Interviewer: The binder covers a surface of nonpolar side chains and scattered charges on a CARD domain-containing protein from Aplocheiloidei.

The target is: MSVFLLYFKPATFVDDKRAELIQRTSQIMAIVEELGKRVHPEAYSTIKAKKVPQEKMRQIYETTLRSGESAKAAFYDALKKHEPDLMEDLGMTGCF

The starting design, an 84-residue helical minibinder, is: SRAREIRREIARLELEYDRLTLQMAQVVADFRREMAALGDSPEGQREKARVRARDMARYRHLGRQEMRVADQIRALLRELARLQ

Computed backbone of the complex, before any changes:
Amino acid sequence: MSVFLLYFKPATFVDDKRAELIQRTSQIMAIVEELGKRVHPEAYSTIKAKKVPQEKMRQIYETTLRSGESAKAAFYDALKKHEPDLMEDLGMTGCF
Amino acid sequence: SRAREIRREIARLELEYDRLTLQMAQVVADFRREMAALGDSPEGQREKARVRARDMARYRHLGRQEMRVADQIRALLRELARLQ
Repeated sequence: MSVFLLYFKPATFVDDKRAELIQRTSQIMAIVEELGKRVHPEAYSTIKAKKVPQEKMRQIYETTLRSGESAKAAFYDALKKHEPDLMEDLGMTGCF
Repeated sequence: SRAREIRREIARLELEYDRLTLQMAQVVADFRREMAALGDSPEGQREKARVRARDMARYRHLGRQEMRVADQIRALLRELARLQ
């Protein structure tokens, strides 16, 4: 399957870059707000209560993103909006 | 029909996506060839730094175009799904 299919699969990117996104995403609550109703109230409370950004990100992956590819696509779009430089950098990993 | 028009546009955009992917691979290959040709003198090190910055910028530019094409395809796929 071509590289083209990889980039049309936001879920694949979000899954493949999980470690980097957990370590490097800073605009987490803005992303959670962008996700809106996809974040259940219980998950929102848990995410907000975590003190460490990496734990907030783990909770997003373990709750909201478990619902499937649609949630991962929304998360990808939120990441592009709130973390454009990070997303660009992750696309360049290993090339230069 | 509308669906047929959308599928044609998706096919066109898929070709553009592949073209951009090839161009980005070519930027990386050219970068590696040029780096291999440069020496380790102070002048060579300055040239290596310049080439790296230039080629990263070229890659970023193409990557942004590729992302825009992918966004267009995803939007059209969503529209196609609504017609079905």

Designer: All structures and binding changes here are computed, and none is confirmed by measurement. Mutations are always in the binder, and the contacts we name are on the target.

Interviewer: First comes V28L+D55H+G63Y+R74M. V28 touches target C95 and F96, D55 grazes F96, G63 has no steady partner, and R74 meets P10 near positive K80. Is this deleterious to binding?

Designer: No, it is predicted to be highly advantageous, and becomes the running best. The pose shifts: L28 keeps its partners, H55 rests against F96, Y63 covers E88 and G91, and M74 meets F4 and F8. Added packing and less repulsion probably help, though no mutation is isolated.

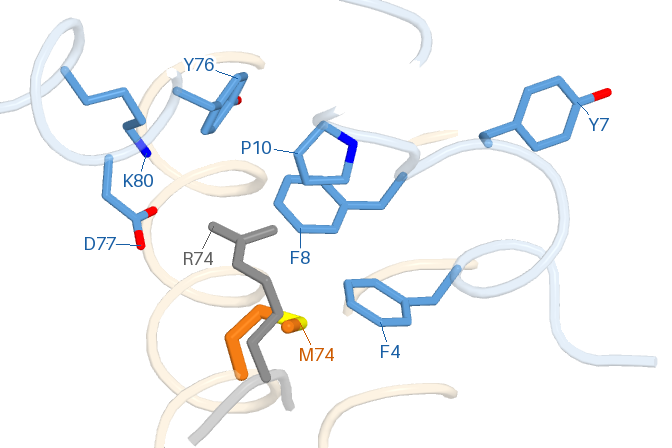
R74M near target F4, F8 and K80, with the old side chain gray, the new orange and target residues blue. Only one of the repeated predictions is pictured each time, with dashes for its possible hydrogen bonds; the text counts only contacts that most of the models share.

Interviewer: R60 lies against target M92 and salt-bridges E88, while D71 pairs with K80. What's the verdict on R60K+D71F?

Designer: Unfavorable: much weaker predicted binding, with no reliable placement. Phenylalanine cannot replace aspartate's charge, and lysine may not reproduce arginine's pairing.

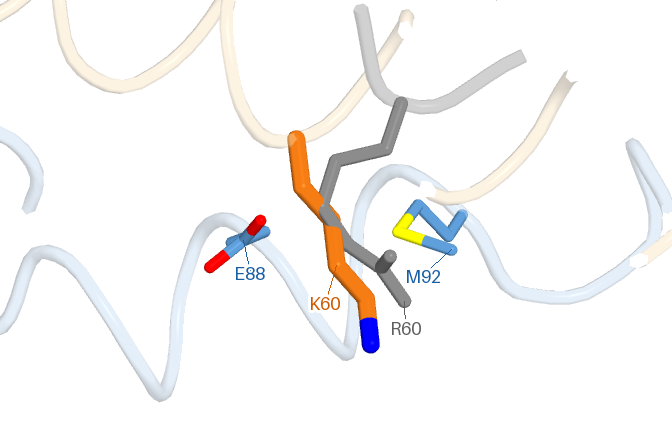
R60K with target E88 and M92.

Interviewer: E14 touches target S2, and F31 touches F96. Does E14Q+F31T bind less well than the running best?

Designer: Yes, less well in the prediction. Q14 reaches F4 and L5, and T31 still meets F96, but small threonine probably covers that ring less effectively.

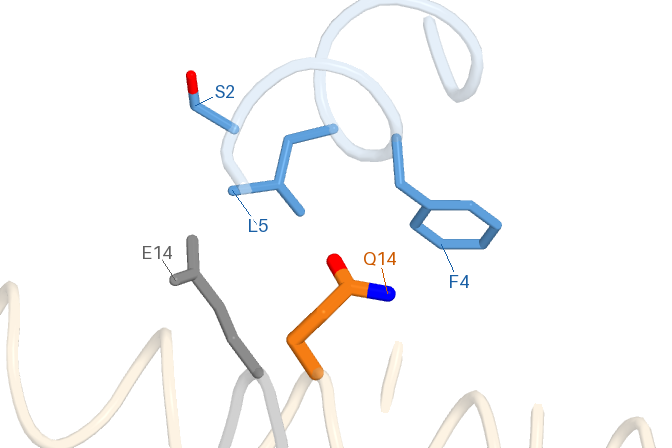
E14Q with target S2, F4 and L5.

Interviewer: Next is V27T+L28A+R60I+A70S. V27 has no steady partner, L28 meets target C95 and F96, R60 meets E88 and M92, and A70 meets F4 and F8. True or false: binding weakens.

Designer: True, it is predicted to weaken greatly, and the binder's position becomes uncertain. Losing a salt bridge, shrinking leucine and putting a hydroxyl beside aromatic rings could all contribute.

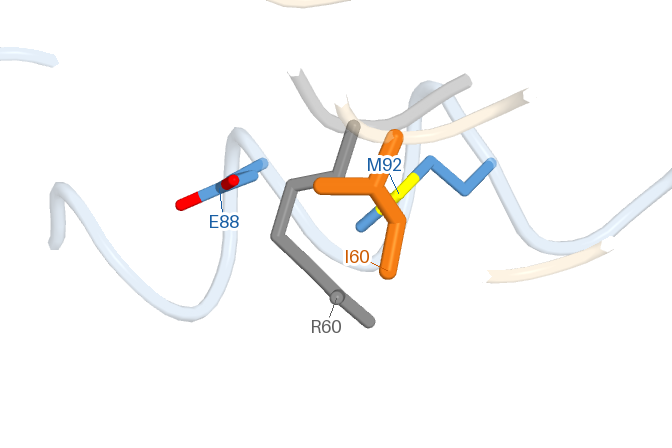
R60I with target E88 and M92.

Interviewer: In L15A+F31Y+H55S+M56K, L15 lacks a steady contact, the other three touch target F96, and M56 also touches M92. Does this loosen the hold?

Designer: No, the predicted hold is about the same, so the running best stays. Y31, S55 and K56 keep those partners. Tyrosine retains a ring, and lysine's hydrocarbon stem may stand in for methionine.

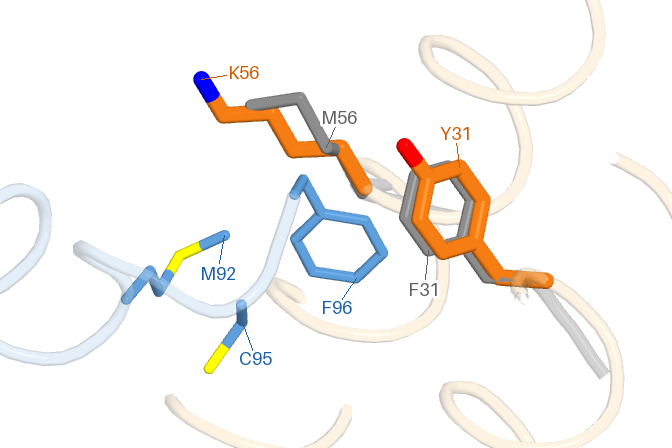
M56K and F31Y with target M92, C95 and F96.

Interviewer: L28 sits against target C95 and F96, and Y63 against E88 and G91. Can I order L28Q+Y63W without worrying about losing binding?

Designer: No, predicted binding drops sharply. W63 keeps its partners, but Q28 only skims its own, and M74 loses F4. Polar glutamine may suit that nonpolar patch poorly, and tryptophan's bulk may also matter.

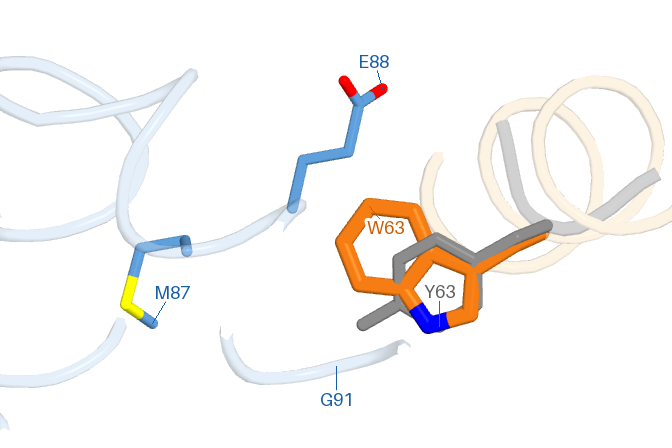
Y63W with target M87, E88 and G91.

Interviewer: Now D18Q+R60K+Y63W+R78K. D18 hydrogen-bonds to target V3's backbone, R60 pairs with E88, Y63 covers E88 and G91, and R78 pairs with D77. Is this deleterious?

Designer: Yes, it is predicted to be. Q18 and K78 have no steady partners, K60 touches E88 without the salt bridge, and W63 loses G91. Even similar side chains apparently miss the geometry these polar links need.

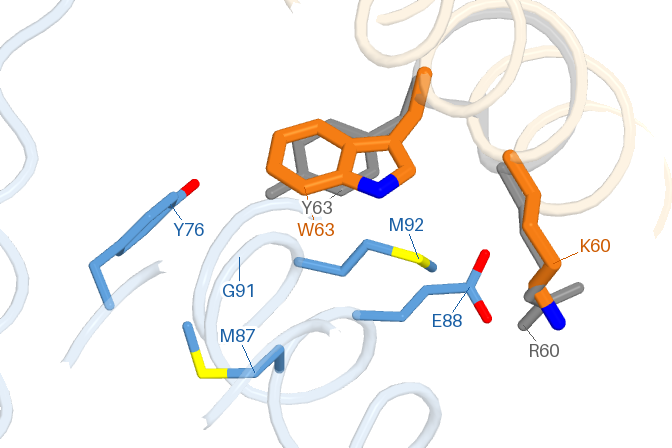
Y63W and R60K with target E88, G91 and M92.

Interviewer: E14 touches target S2, Y63 covers E88 and G91, D71 pairs with K80, and M74 meets F4 and F8. Your verdict on E14A+Y63P+D71N+M74L?

Designer: Unfavorable: far weaker computed binding, without a dependable pose. Proline removes a ring and probably distorts the second helix, while asparagine gives up the charge facing K80.

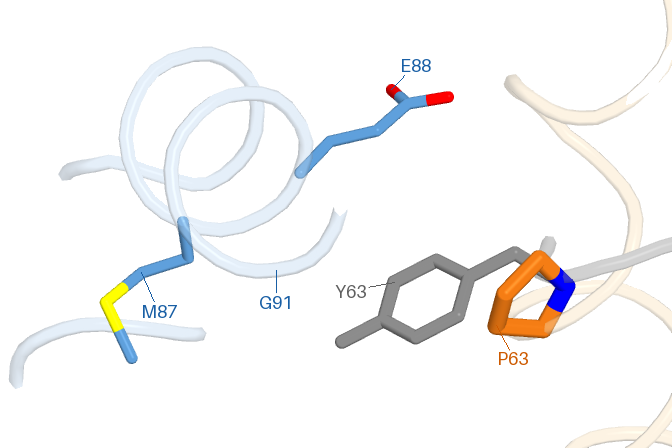
Y63P with target M87, E88 and G91.

Interviewer: E14 touches target S2, while L77 has no steady contact. Does E14I+L77M bind less well?

Designer: No, it is predicted to bind better and becomes the running best. I14 nestles against F4 and L5, M77 brushes F4, and D18 gains hydrogen bonds to S2 and F4's backbone, although M74 loses F4. Isoleucine plausibly suits those nonpolar neighbors, but the credit cannot be divided.

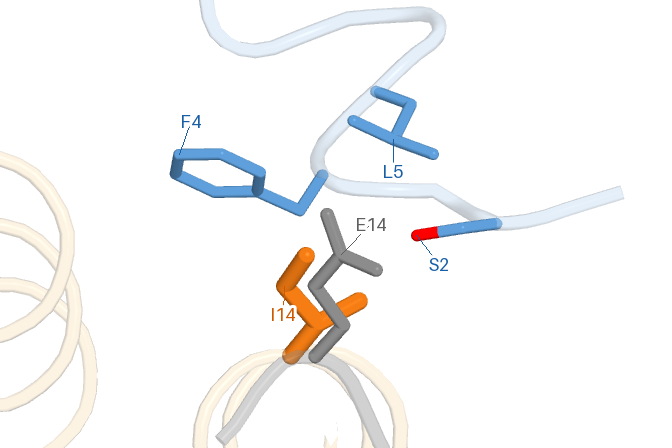
E14I with target S2, F4 and L5.

Interviewer: Y17 rests on target V3 and F4, and M67 grazes Y76 and K80. True or false: Y17I+M67E weakens binding.

Designer: True, and greatly, by prediction. E67 salt-bridges K80 but sits near negative E88. I17 keeps only F4, and I14 loses F4 and L5. Repulsion and lost packing probably outweigh the new bridge.

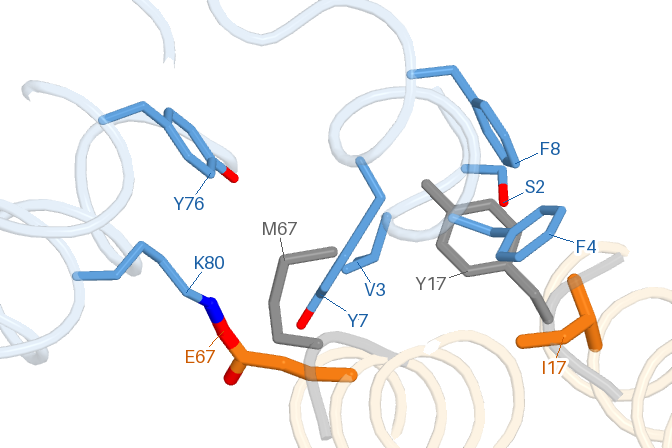
Y17I and M67E with target V3, F4, Y76 and K80.

Interviewer: T21 touches target V3, and R64 both lies against and salt-bridges E88. Does T21P+R64K reduce the hold?

Designer: Yes, the modelled hold falls steeply. K64 keeps the bridge, but the pose shifts, P21 merely grazes K9, and I14 loses F4 and L5. Proline may disrupt the first helix.

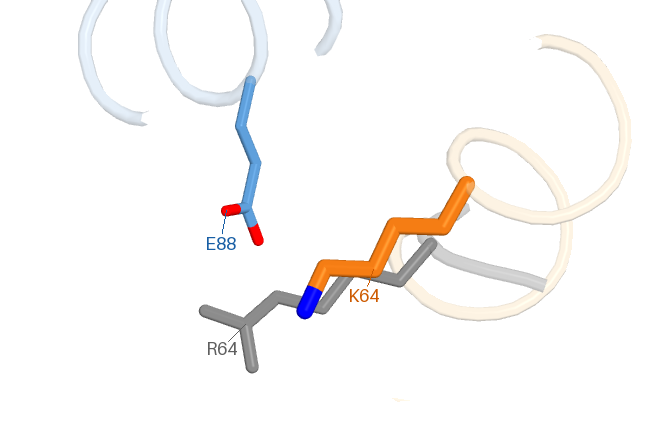
R64K with target E88.

Interviewer: F31 touches target F96, and V69 has no steady partner. Can I order F31W+V69A without losing binding?

Designer: Yes, binding is expected to improve, and this becomes the running best. W31 stays on F96, A69 makes no steady contact, and R78's bridge to D77 reappears. The broader ring may cover F96 better, though A69 could act indirectly.

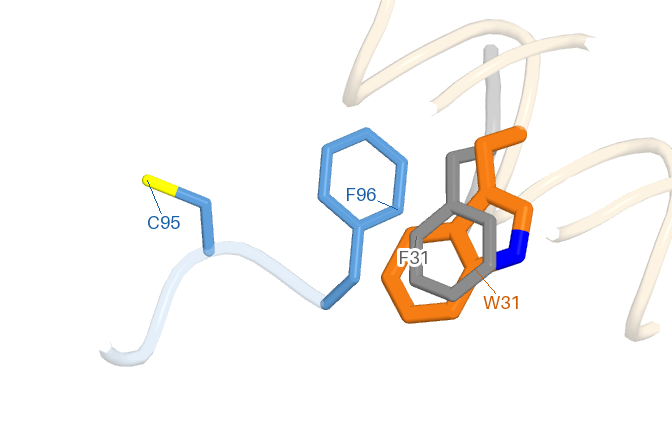
F31W with target C95 and F96.

Interviewer: I14 meets target F4 and L5, L28 meets C95 and F96, M67 grazes Y76 and K80, and R78 pairs with D77. Is I14F+L28V+M67Y+R78L deleterious?

Designer: Yes, severely in the prediction, with no trustworthy placement. The added rings may crowd the interface, while valine shortens a packing side chain and leucine cannot pair with D77.

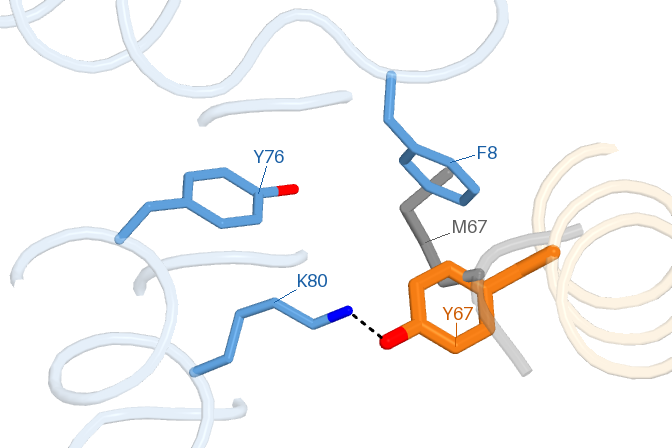
M67Y with target F8, Y76 and K80.

Interviewer: Y17 covers target V3 and F4, and R60 touches M92 and pairs with E88. What's the verdict on Y17S+R60E?

Designer: Unfavorable: much weaker predicted binding and an unresolved pose. Serine likely leaves a gap, and glutamate would face E88 with the same charge.

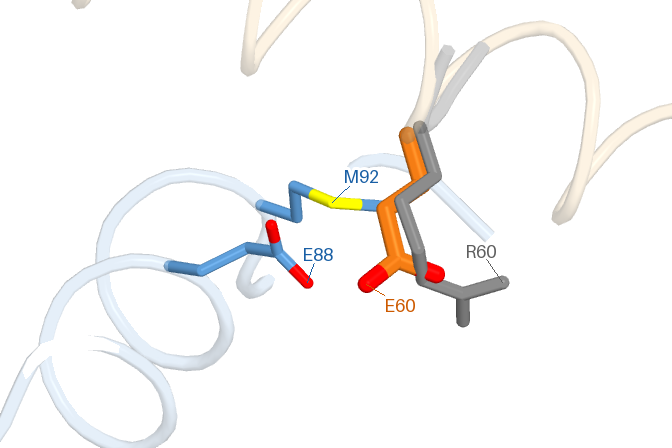
R60E, laid onto the earlier design's pose, with target E88 and M92.

Interviewer: H55 touches target F96, and Y63 spans E88, G91 and M92. Does H55R+Y63F bind less well?

Designer: Yes, far less well, as computed. The pose shifts: R55 hardly reaches F96, F63 adds V3 to its partners, I14 loses F4 and L5, and D18 loses its hydrogen bond to S2. Tyrosine's hydroxyl may matter, but these contacts don't identify the cause.

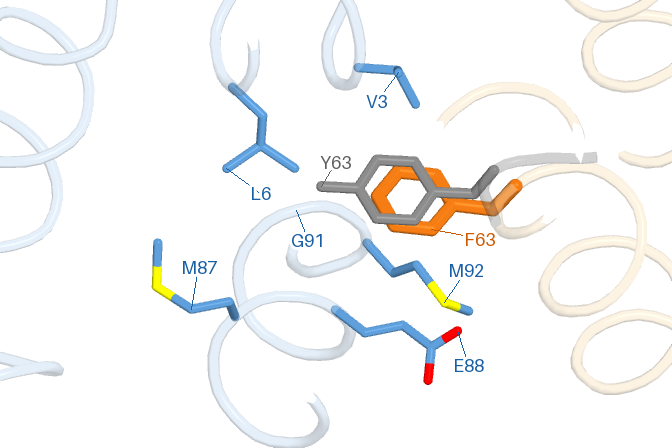
Y63F with target V3, E88, G91 and M92.

Interviewer: L15 and A69 lack steady partners, W31 touches target F96, and M77 brushes F4. True or false: L15A+W31Y+A69V+M77L weakens binding.

Designer: True, it is predicted to weaken. Y31 still meets F96, while A15, V69 and L77 have no steady contacts. The smaller ring and lost touch on F4 may both cost something.

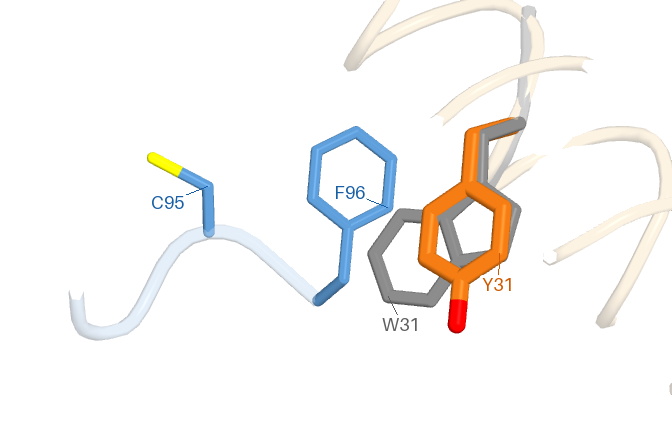
W31Y with target C95 and F96.

Interviewer: W31 rests on target F96, and Y63 on E88, G91 and M92. Does W31I+Y63Q reduce the hold?

Designer: Yes, the predicted hold is greatly reduced, and the pose is uncertain. Removing both rings probably sacrifices too much packing surface.

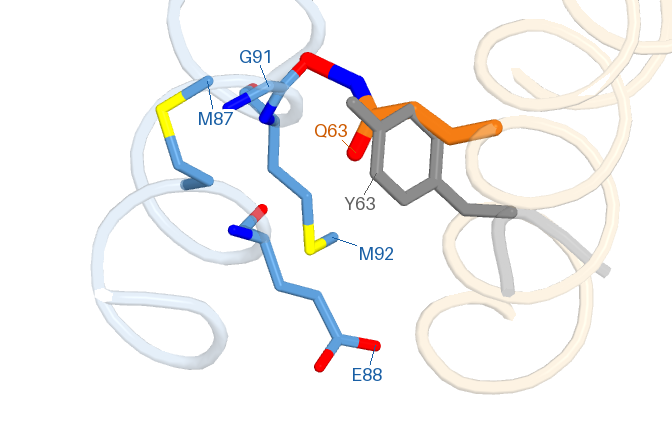
Y63Q with target E88, G91 and M92.

Interviewer: Which design comes out best overall?

Designer: The one carrying E14I+V28L+F31W+D55H+G63Y+V69A+R74M+L77M. It has a confidently modelled interface and far better predicted binding than the start.

Its sequence is: SRAREIRREIARLILEYDRLTLQMAQVLADWRREMAALGDSPEGQREKARVRARHMARYRHLYRQEMRAADQIMALMRELARLQ

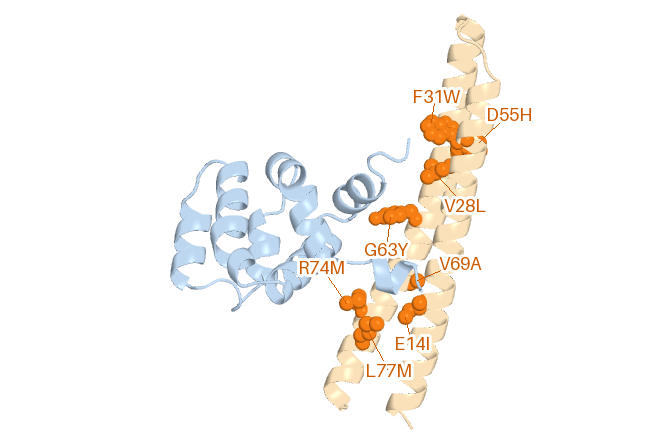
The final complex, with the target pale blue, the binder pale orange and side chains that differ from the start as orange spheres.

Interviewer: What does this target want from a binder?

Designer: The predictions favor nonpolar cover over two patches. Around target V3, F4, L5 and F8, that means binder I14, Y17, A70, I73 and M74, with D18 hydrogen-bonding to the neighboring backbone. Around target M92, C95 and F96, it means binder L28, Y59 and a large ring at 31, preferably tryptophan. Binder positions 55 and 56 look more tolerant.

Between the patches, they favor binder Y63 over target E88 and G91, plus matched charges: binder R60 and R64 for target E88, binder D71 for target K80, and binder R78 for target D77.

Because mutations came in groups, the cautions are inferences. The predictions argue against helix prolines, acidic residues near target E88, smaller or polar residues at binder position 28, and replacing binder Y17, R60 or Y63, even with a close chemical relative.